# Minibinder substitutions against a DUF2283 protein

The target is a DUF2283 domain-containing protein from the DPANN group.

Target sequence: MLRKFNFDYDFENDSLFLFDPKSKSKASIELDDFIIDFNSHKEVSGIELLNASSFFKGVDLEGKTIDKQMLKGIQDCKIEITPKSNFIMIKFLLLFKSKKLLTTPVFIPTINEPSPAVAY

Starting binder: SRAEEAFFDELREYARGKSKEEARRDLRVVFRTLYGFPPARDRLEDVVADMMRANGETPEEIAEFIAELEAAIAAQ

In silico complex, binder last:
Amino acid sequence: MLRKFNFDYDFENDSLFLFDPKSKSKASIELDDFIIDFNSHKEVSGIELLNASSFFKGVDLEGKTIDKQMLKGIQDCKIEITPKSNFIMIKFLLLFKSKKLLTTPVFIPTINEPSPAVAY
Amino acid sequence: SRAEEAFFDELREYARGKSKEEARRDLRVVFRTLYGFPPARDRLEDVVADMMRANGETPEEIAEFIAELEAAIAAQ
């Protein structure tokens, strides 16, 4: 399901934050440079990506360099969250000022443990 | 483990029918995000190889791509 989150790119720290302002975070998991927040209904309420330029550069299909300057120019940022049996797929859709569209999935293993839920 | 194999089986099914470029992008994401978690780490190269093979890539292409993934991790 495609959802439009608010977003904020912190140029100094190279971090991208996506959040649903109508949702309260209750729990978080960390996976690599991702911090994913969940509300009391176990729905994604926010996503923080550290070292964002490094991540998007590595997954860009067009082979062009994504850098911090380009991330300052994000015009729109959407995520699509698809629960699967054994993971949650989060698809990022970034629209840049240049009209470049970058899409990439991220796969979050599903866990019912009290500690951070990451693949073993 | 059983939960780990179910995760990878479902990932393989999700990736069926993608272009080589899309499949490789997905594999970069999987490899990068799960490399630091020992049970998944032990299986990551096998999963990458299996998915690339299913998408028609040669053993040489697979070995070269895995080397690229490992180099990218080492550069972090």

All structures and binding effects described here come from computation, not from measurement.

## 1. Phe31 to Leu

Problem: What happens when Phe31, in helix 2 of the starting binder, becomes Leu?

Solution: The predicted effect is strongly negative. Phe31 has no consistent target contact, yet the mutant cannot be placed reliably on the target. Contacts do not explain this, though the ring may support the binder's own fold. The starting design remains the current lead.

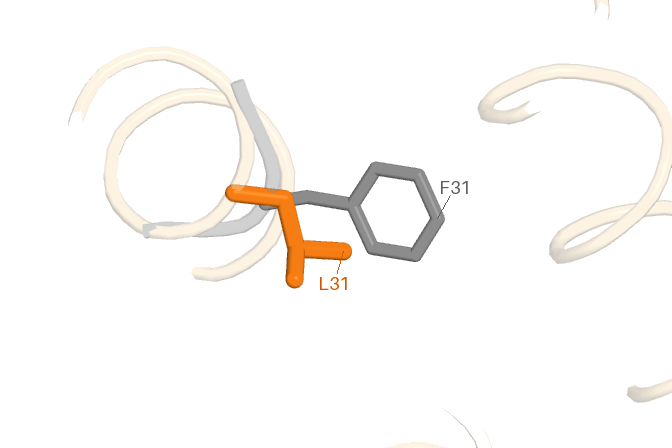
Binder Phe31 to Leu, old side chain gray and new orange, with no target residue (blue in close-ups) near enough to draw. Here and below, any dashes link polar atoms that lie close in one sampled model; the description keeps to bonds found in a majority of the models.

## 2. Glu22 to Lys and Ala40 to Tyr

Problem: How does the binder fare with Glu22 to Lys in helix 2 and Ala40 to Tyr in helix 3?

Solution: It ranks about the same, and neither substitution is kept. Tyr40 gains packing against target Pro109, while position 22 loses a glancing contact with target Leu61. Contacts with target Leu31, Asp32 and Asn86 drop out elsewhere, perhaps offsetting the gain.

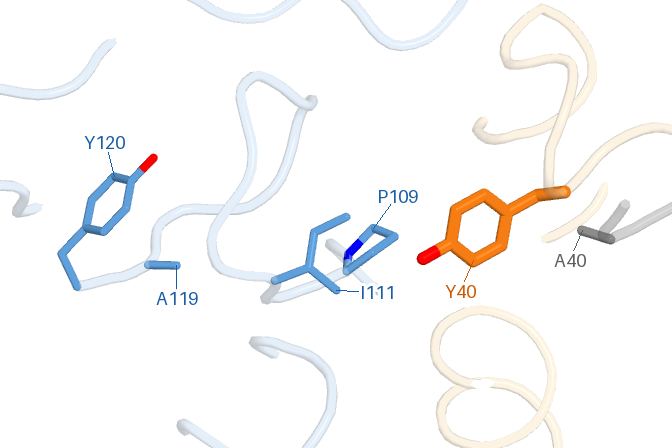
Binder Ala40 to Tyr, with target Pro109, Ile111, Ala119 and Tyr120.

## 3. Val29 to Ile and Leu34 to Ile

Problem: What follows from Val29 to Ile together with Leu34 to Ile, both in binder helix 2?

Solution: The mutant ranks far worse and is dropped. In the current lead, Val29 nestles among target Phe55, Val59, Val106 and Phe107, and Leu34 meets target Leu31 and Pro109. The mutant has no dependable bound arrangement. Both sites stay hydrophobic, so shape probably matters, but either substitution could be responsible.

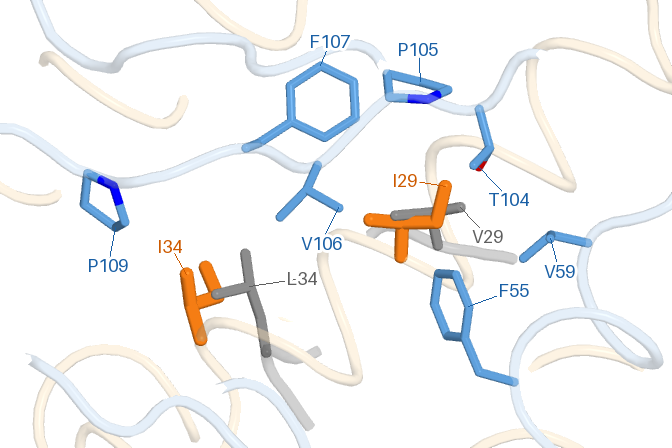
Binder Val29 to Ile and Leu34 to Ile, with target residues including Phe55, Val59, Val106 and Pro109.

## 4. Ala23 to Leu and Arg25 to Leu

Problem: Binder helix 2 receives Ala23 to Leu and Arg25 to Leu. What is the effect?

Solution: The modelled interaction gets much stronger, and this mutant becomes the current lead. Arg25 lay against target Val59, Leu61, Thr104 and Pro105 and hydrogen-bonded to the Thr103 backbone. Leu25 keeps only Val59 and Pro105, a nonpolar patch that plausibly suits leucine better than a charged residue. Binder Arg28 gains contact with target Val59, while binder Arg32 loses its salt bridge to target Asp33. Position 23 has no persistent contact before or after, but the two substitutions' contributions cannot be separated.

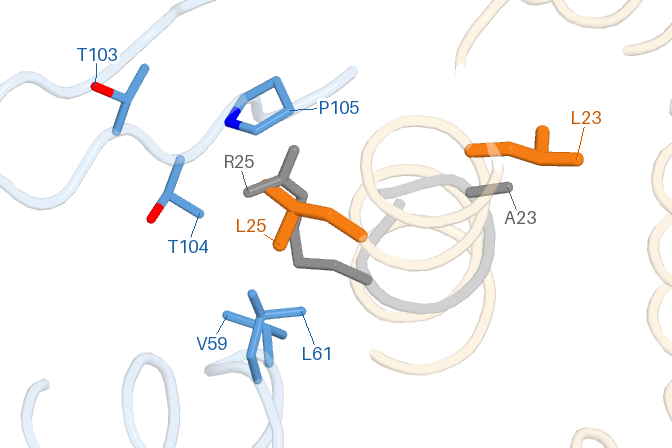
Binder Arg25 to Leu and Ala23 to Leu, with target Val59, Leu61, Thr103, Thr104 and Pro105.

## 5. Val29 to Arg

Problem: How does the current lead respond to Val29 to Arg in helix 2?

Solution: It ranks far worse, so Val29 stays. Valine sits against target Phe55, Val59 and Val106, whereas the mutant yields no trustworthy complex. A long, charged side chain probably fits this hydrophobic site poorly.

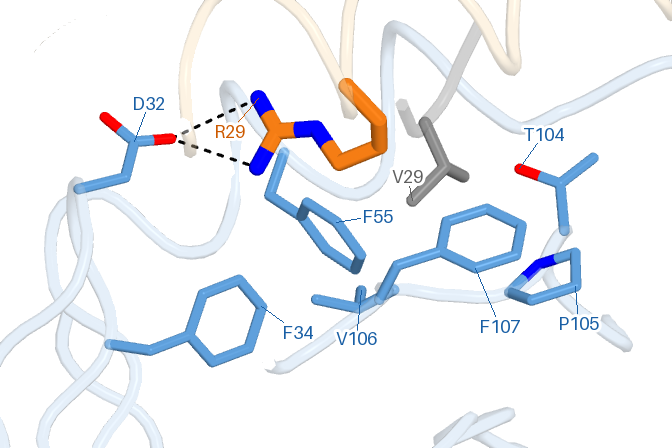
Binder Val29 to Arg, with target residues including Asp32, Phe34, Phe55 and Val106.

## 6. Ala3 to Arg

Problem: What does Ala3 to Arg do near the start of binder helix 1?

Solution: The predicted effect is neutral, and the current lead is unchanged. Arg3 reaches target Ile111, where alanine had no lasting contact. An added contact need not improve a design.

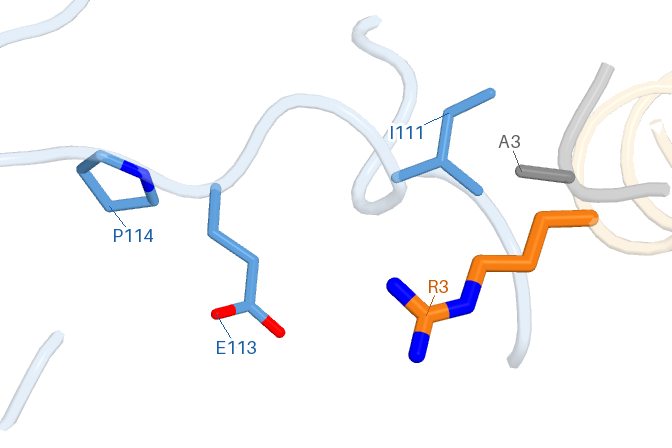
Binder Ala3 to Arg, with target Ile111, Glu113 and Pro114.

## 7. Val29 to Pro

Problem: Where does a mutant with Val29 to Pro in binder helix 2 rank?

Solution: It ranks far worse and is set aside. Valine's packing with target Phe55, Val59 and Val106 gives way to an uncertain placement of the binder. Proline is nonpolar but lacks the backbone hydrogen-bond donor a helix uses, so it may distort the helix as well as fit the site differently.

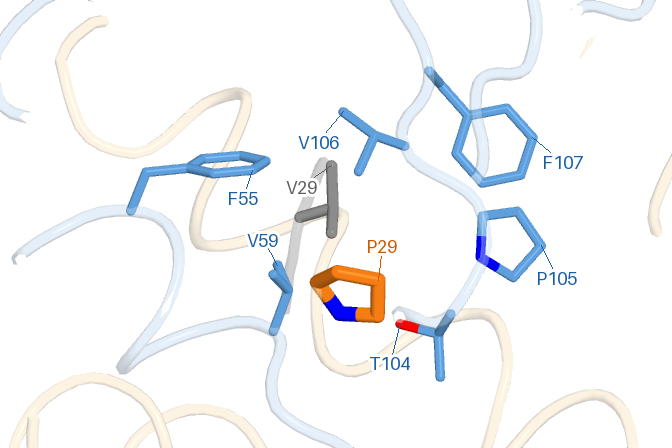
Binder Val29 to Pro, with target residues including Phe55, Val59, Val106 and Phe107.

## 8. Glu68 to Leu

Problem: What comes of Glu68 to Leu in binder helix 4?

Solution: The modelled interaction gets weaker, so Glu68 is retained. Neither side chain engages the target consistently, and the contacts leave this result unexplained.

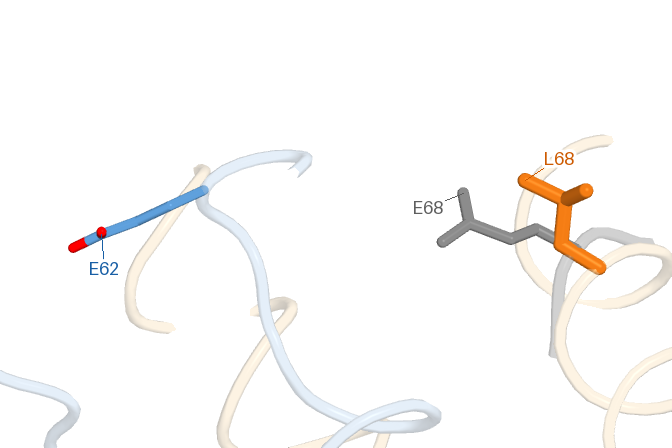
Binder Glu68 to Leu, with target Glu62.

## 9. Glu10 to Pro and Tyr14 to Phe

Problem: Binder helix 1 takes Glu10 to Pro and Tyr14 to Phe. How does the mutant compare?

Solution: The predicted effect is strongly negative, and both are discarded. Pro10 still touches target Lys84 and Phe87 but loses glutamate's hydrogen bonds to Ser85 and Asn86. Phe14 keeps target Met89 and Phe107 and adds Pro105. The binder shifts, gaining some contacts while its Phe7 leaves target Phe107 and Pro109. Lost hydrogen bonds and helix strain are plausible causes, though neither substitution is tested alone.

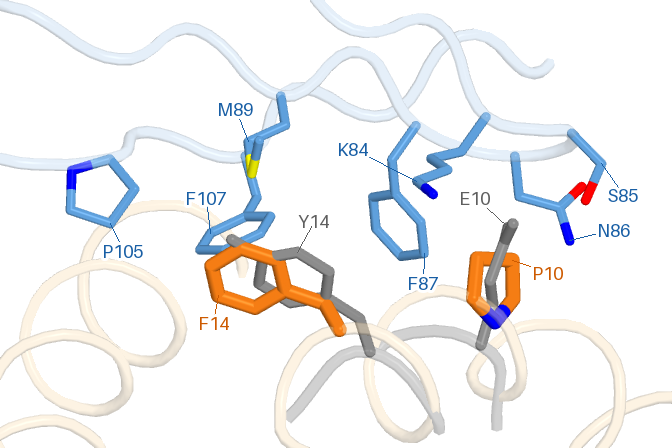
Binder Glu10 to Pro and Tyr14 to Phe, with target residues including Ser85, Asn86, Met89 and Phe107.

## 10. Glu10 to Arg and Phe37 to Tyr

Problem: What results from Glu10 to Arg in binder helix 1, paired with Phe37 to Tyr in a binder loop?

Solution: This mutant ranks far worse, so the current lead stands. No reliable complex is predicted. Arginine cannot accept hydrogen bonds as Glu10 presumably does at target Ser85 and Asn86. However, the ring that met target Leu31 and Pro116 also gains a hydroxyl, so the cause is ambiguous.

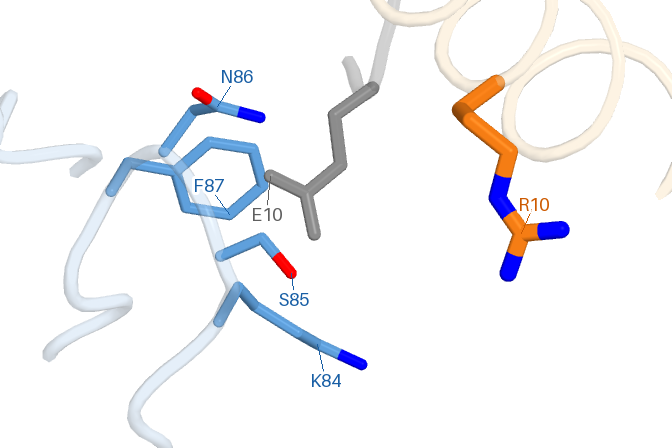
Binder Glu10 to Arg, overlaid on the earlier design's pose, with target Lys84, Ser85, Asn86 and Phe87.

## 11. Ser1 to Thr and Phe7 to Gln

Problem: How do Ser1 to Thr at the binder's N-terminus and Phe7 to Gln in helix 1 play out?

Solution: The modelled interaction gets much weaker, and neither is adopted. Ser1 has no regular target partner, while Phe7 rests against target Asn86, Phe87, Phe107 and Pro109. The mutant finds no convincing position on the target. Losing an aromatic ring from this largely nonpolar surface is the likelier cause, although it is not isolated.

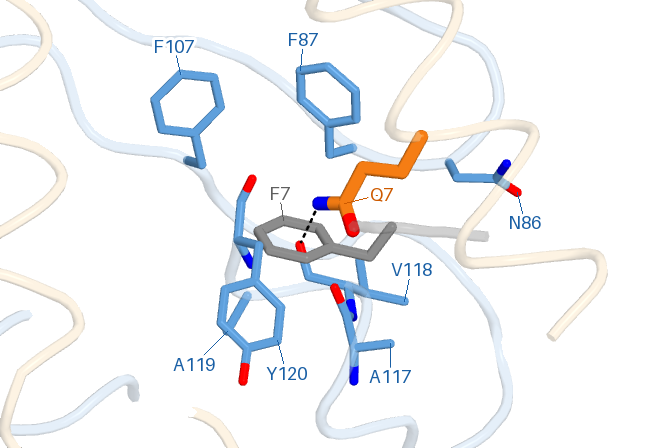
Binder Phe7 to Gln, with target residues including Asn86, Phe87 and Phe107.

## 12. Arg28 to Lys

Problem: What is the effect of Arg28 to Lys in binder helix 2?

Solution: The mutant ranks worse, and Arg28 stays. Arginine spans target Val59 and Leu61, but lysine meets only Val59. Binder Val29 also picks up target Pro105. Since the charge is unchanged, arginine's reach and flat end group may be what counts.

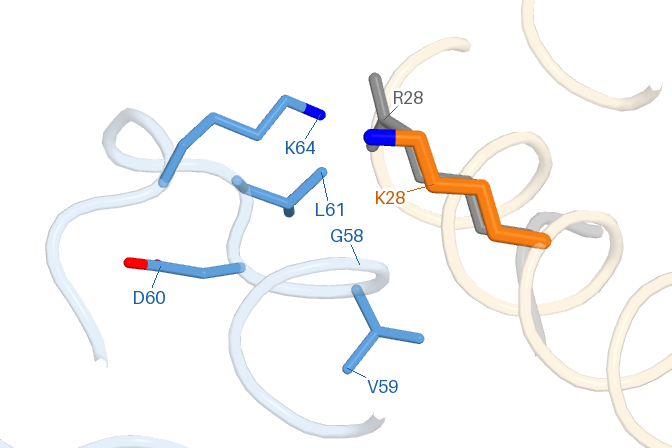
Binder Arg28 to Lys, with target Gly58, Val59, Asp60, Leu61 and Lys64.

## 13. Glu4 to Ile

Problem: How does the binder fare with Glu4 to Ile in helix 1?

Solution: The predicted effect is positive, and Ile4 joins Leu23 and Leu25 in the current lead. Neither residue at position 4 holds a steady target contact, and binder Thr33 loses its packing with target Leu31 and Asp32. The contacts do not account for the gain.

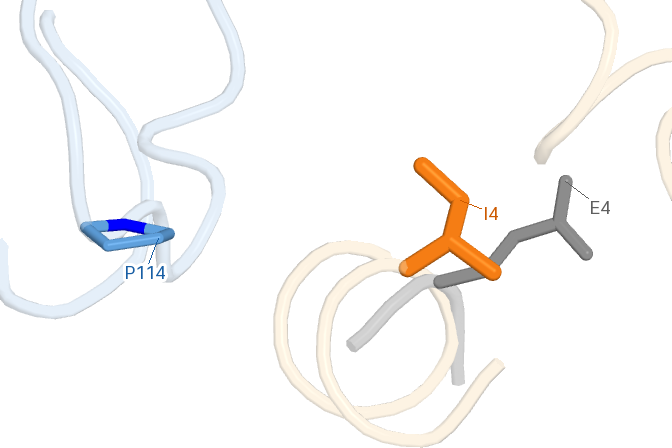
Binder Glu4 to Ile, with target Pro114.

## 14. Val29 to Lys

Problem: What happens with Val29 to Lys in helix 2 of the current lead?

Solution: The modelled interaction gets far weaker, so valine is kept. Lys29 still meets target Phe55 and Val59, but trades Val106 for hydrogen bonds to Thr104. Binder Leu25 loses target Pro105, and binder Arg28 loses target Val59 and Leu61. The new bonds, and a restored salt bridge from binder Arg32 to target Asp33, apparently cannot repay the disturbed packing.

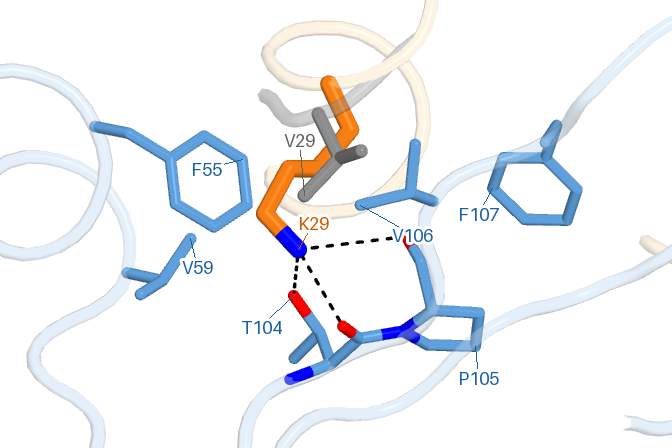
Binder Val29 to Lys, with target residues including Phe55, Val59, Thr104 and Val106.

## 15. Glu10 to Lys

Problem: Where does Glu10 to Lys, in helix 1, leave the binder?

Solution: It ranks far worse, and Glu10 remains. Glutamate hydrogen-bonds to the target backbone at Ser85 and Asn86 and to the Asn86 side chain. Lysine keeps only the packing against target Phe87, and binder Val29 loses target Phe55. This single substitution suggests that the target loop favors a hydrogen-bond acceptor here.

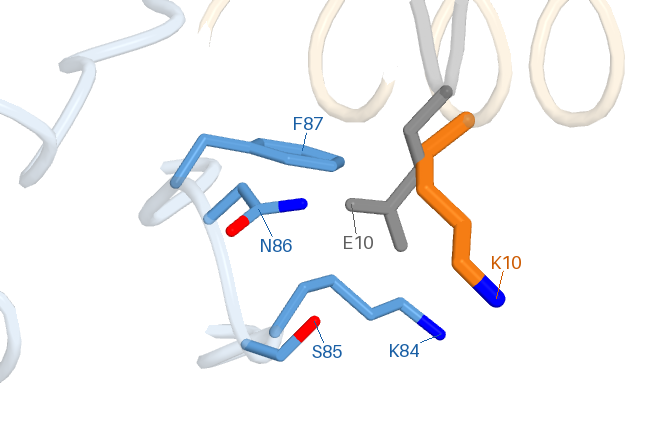
Binder Glu10 to Lys, with target Lys84, Ser85, Asn86 and Phe87.

## 16. Ala6 to Trp and Glu10 to Leu

Problem: What do Ala6 to Trp and Glu10 to Leu do together in binder helix 1?

Solution: The predicted effect is strongly negative, and neither is carried forward. Ala6 only grazes target Asn86, while Glu10 hydrogen-bonds to that loop. The mutant's placement is unreliable. Leucine cannot form those bonds, consistent with the other position 10 results, though the bulky tryptophan may contribute.

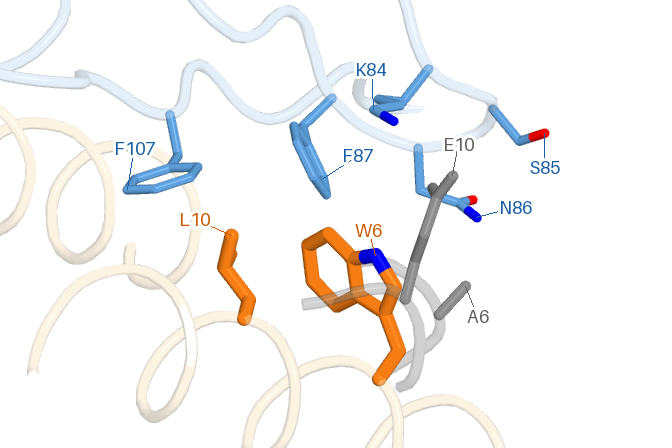
Binder Glu10 to Leu and Ala6 to Trp, overlaid on the earlier design's pose, with target Lys84, Ser85, Asn86, Phe87 and Phe107.

## The resulting design

The best design carries Glu4 to Ile, Ala23 to Leu and Arg25 to Leu. It ranks far better than the start, and its interface is predicted with confidence.

Final binder: SRAIEAFFDELREYARGKSKEELRLDLRVVFRTLYGFPPARDRLEDVVADMMRANGETPEEIAEFIAELEAAIAAQ

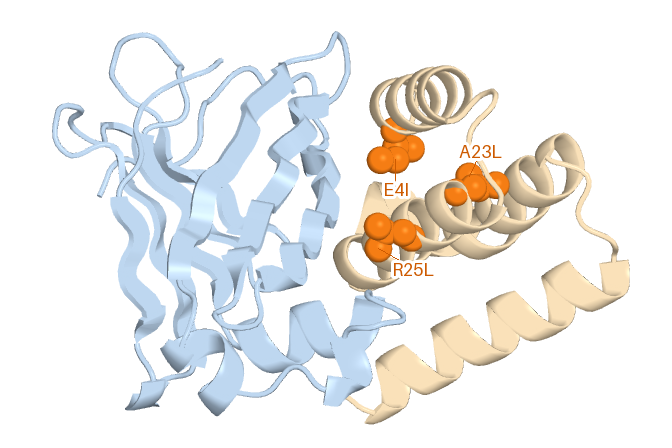
The final complex, target pale blue and binder pale orange, with side chains that differ from the start as orange spheres.

## What this target wants

On binder helix 1, the predictions favor glutamate at position 10 to hydrogen-bond with target Ser85 and Asn86, and probably an aromatic ring at position 7. Binder Phe7, Leu11, Tyr14, Asp26 and Val30 all gather around target Phe107.

On helix 2, they favor a compact, nonpolar valine at 29 against target Phe55, Val59 and Val106, and arginine over lysine at 28. Leucine at 25, tested only alongside Leu23, appears to suit target Val59 and Pro105. Binder Leu34 and Phe37 give target Leu31 hydrophobic cover. Binder Ile4, Phe31 and Glu68 are preferred to the alternatives tried, despite lacking steady contacts.

The predictions argue against positive charge or proline at binder positions 10 and 29, and against trading close hydrophobic packing for extra polar contacts.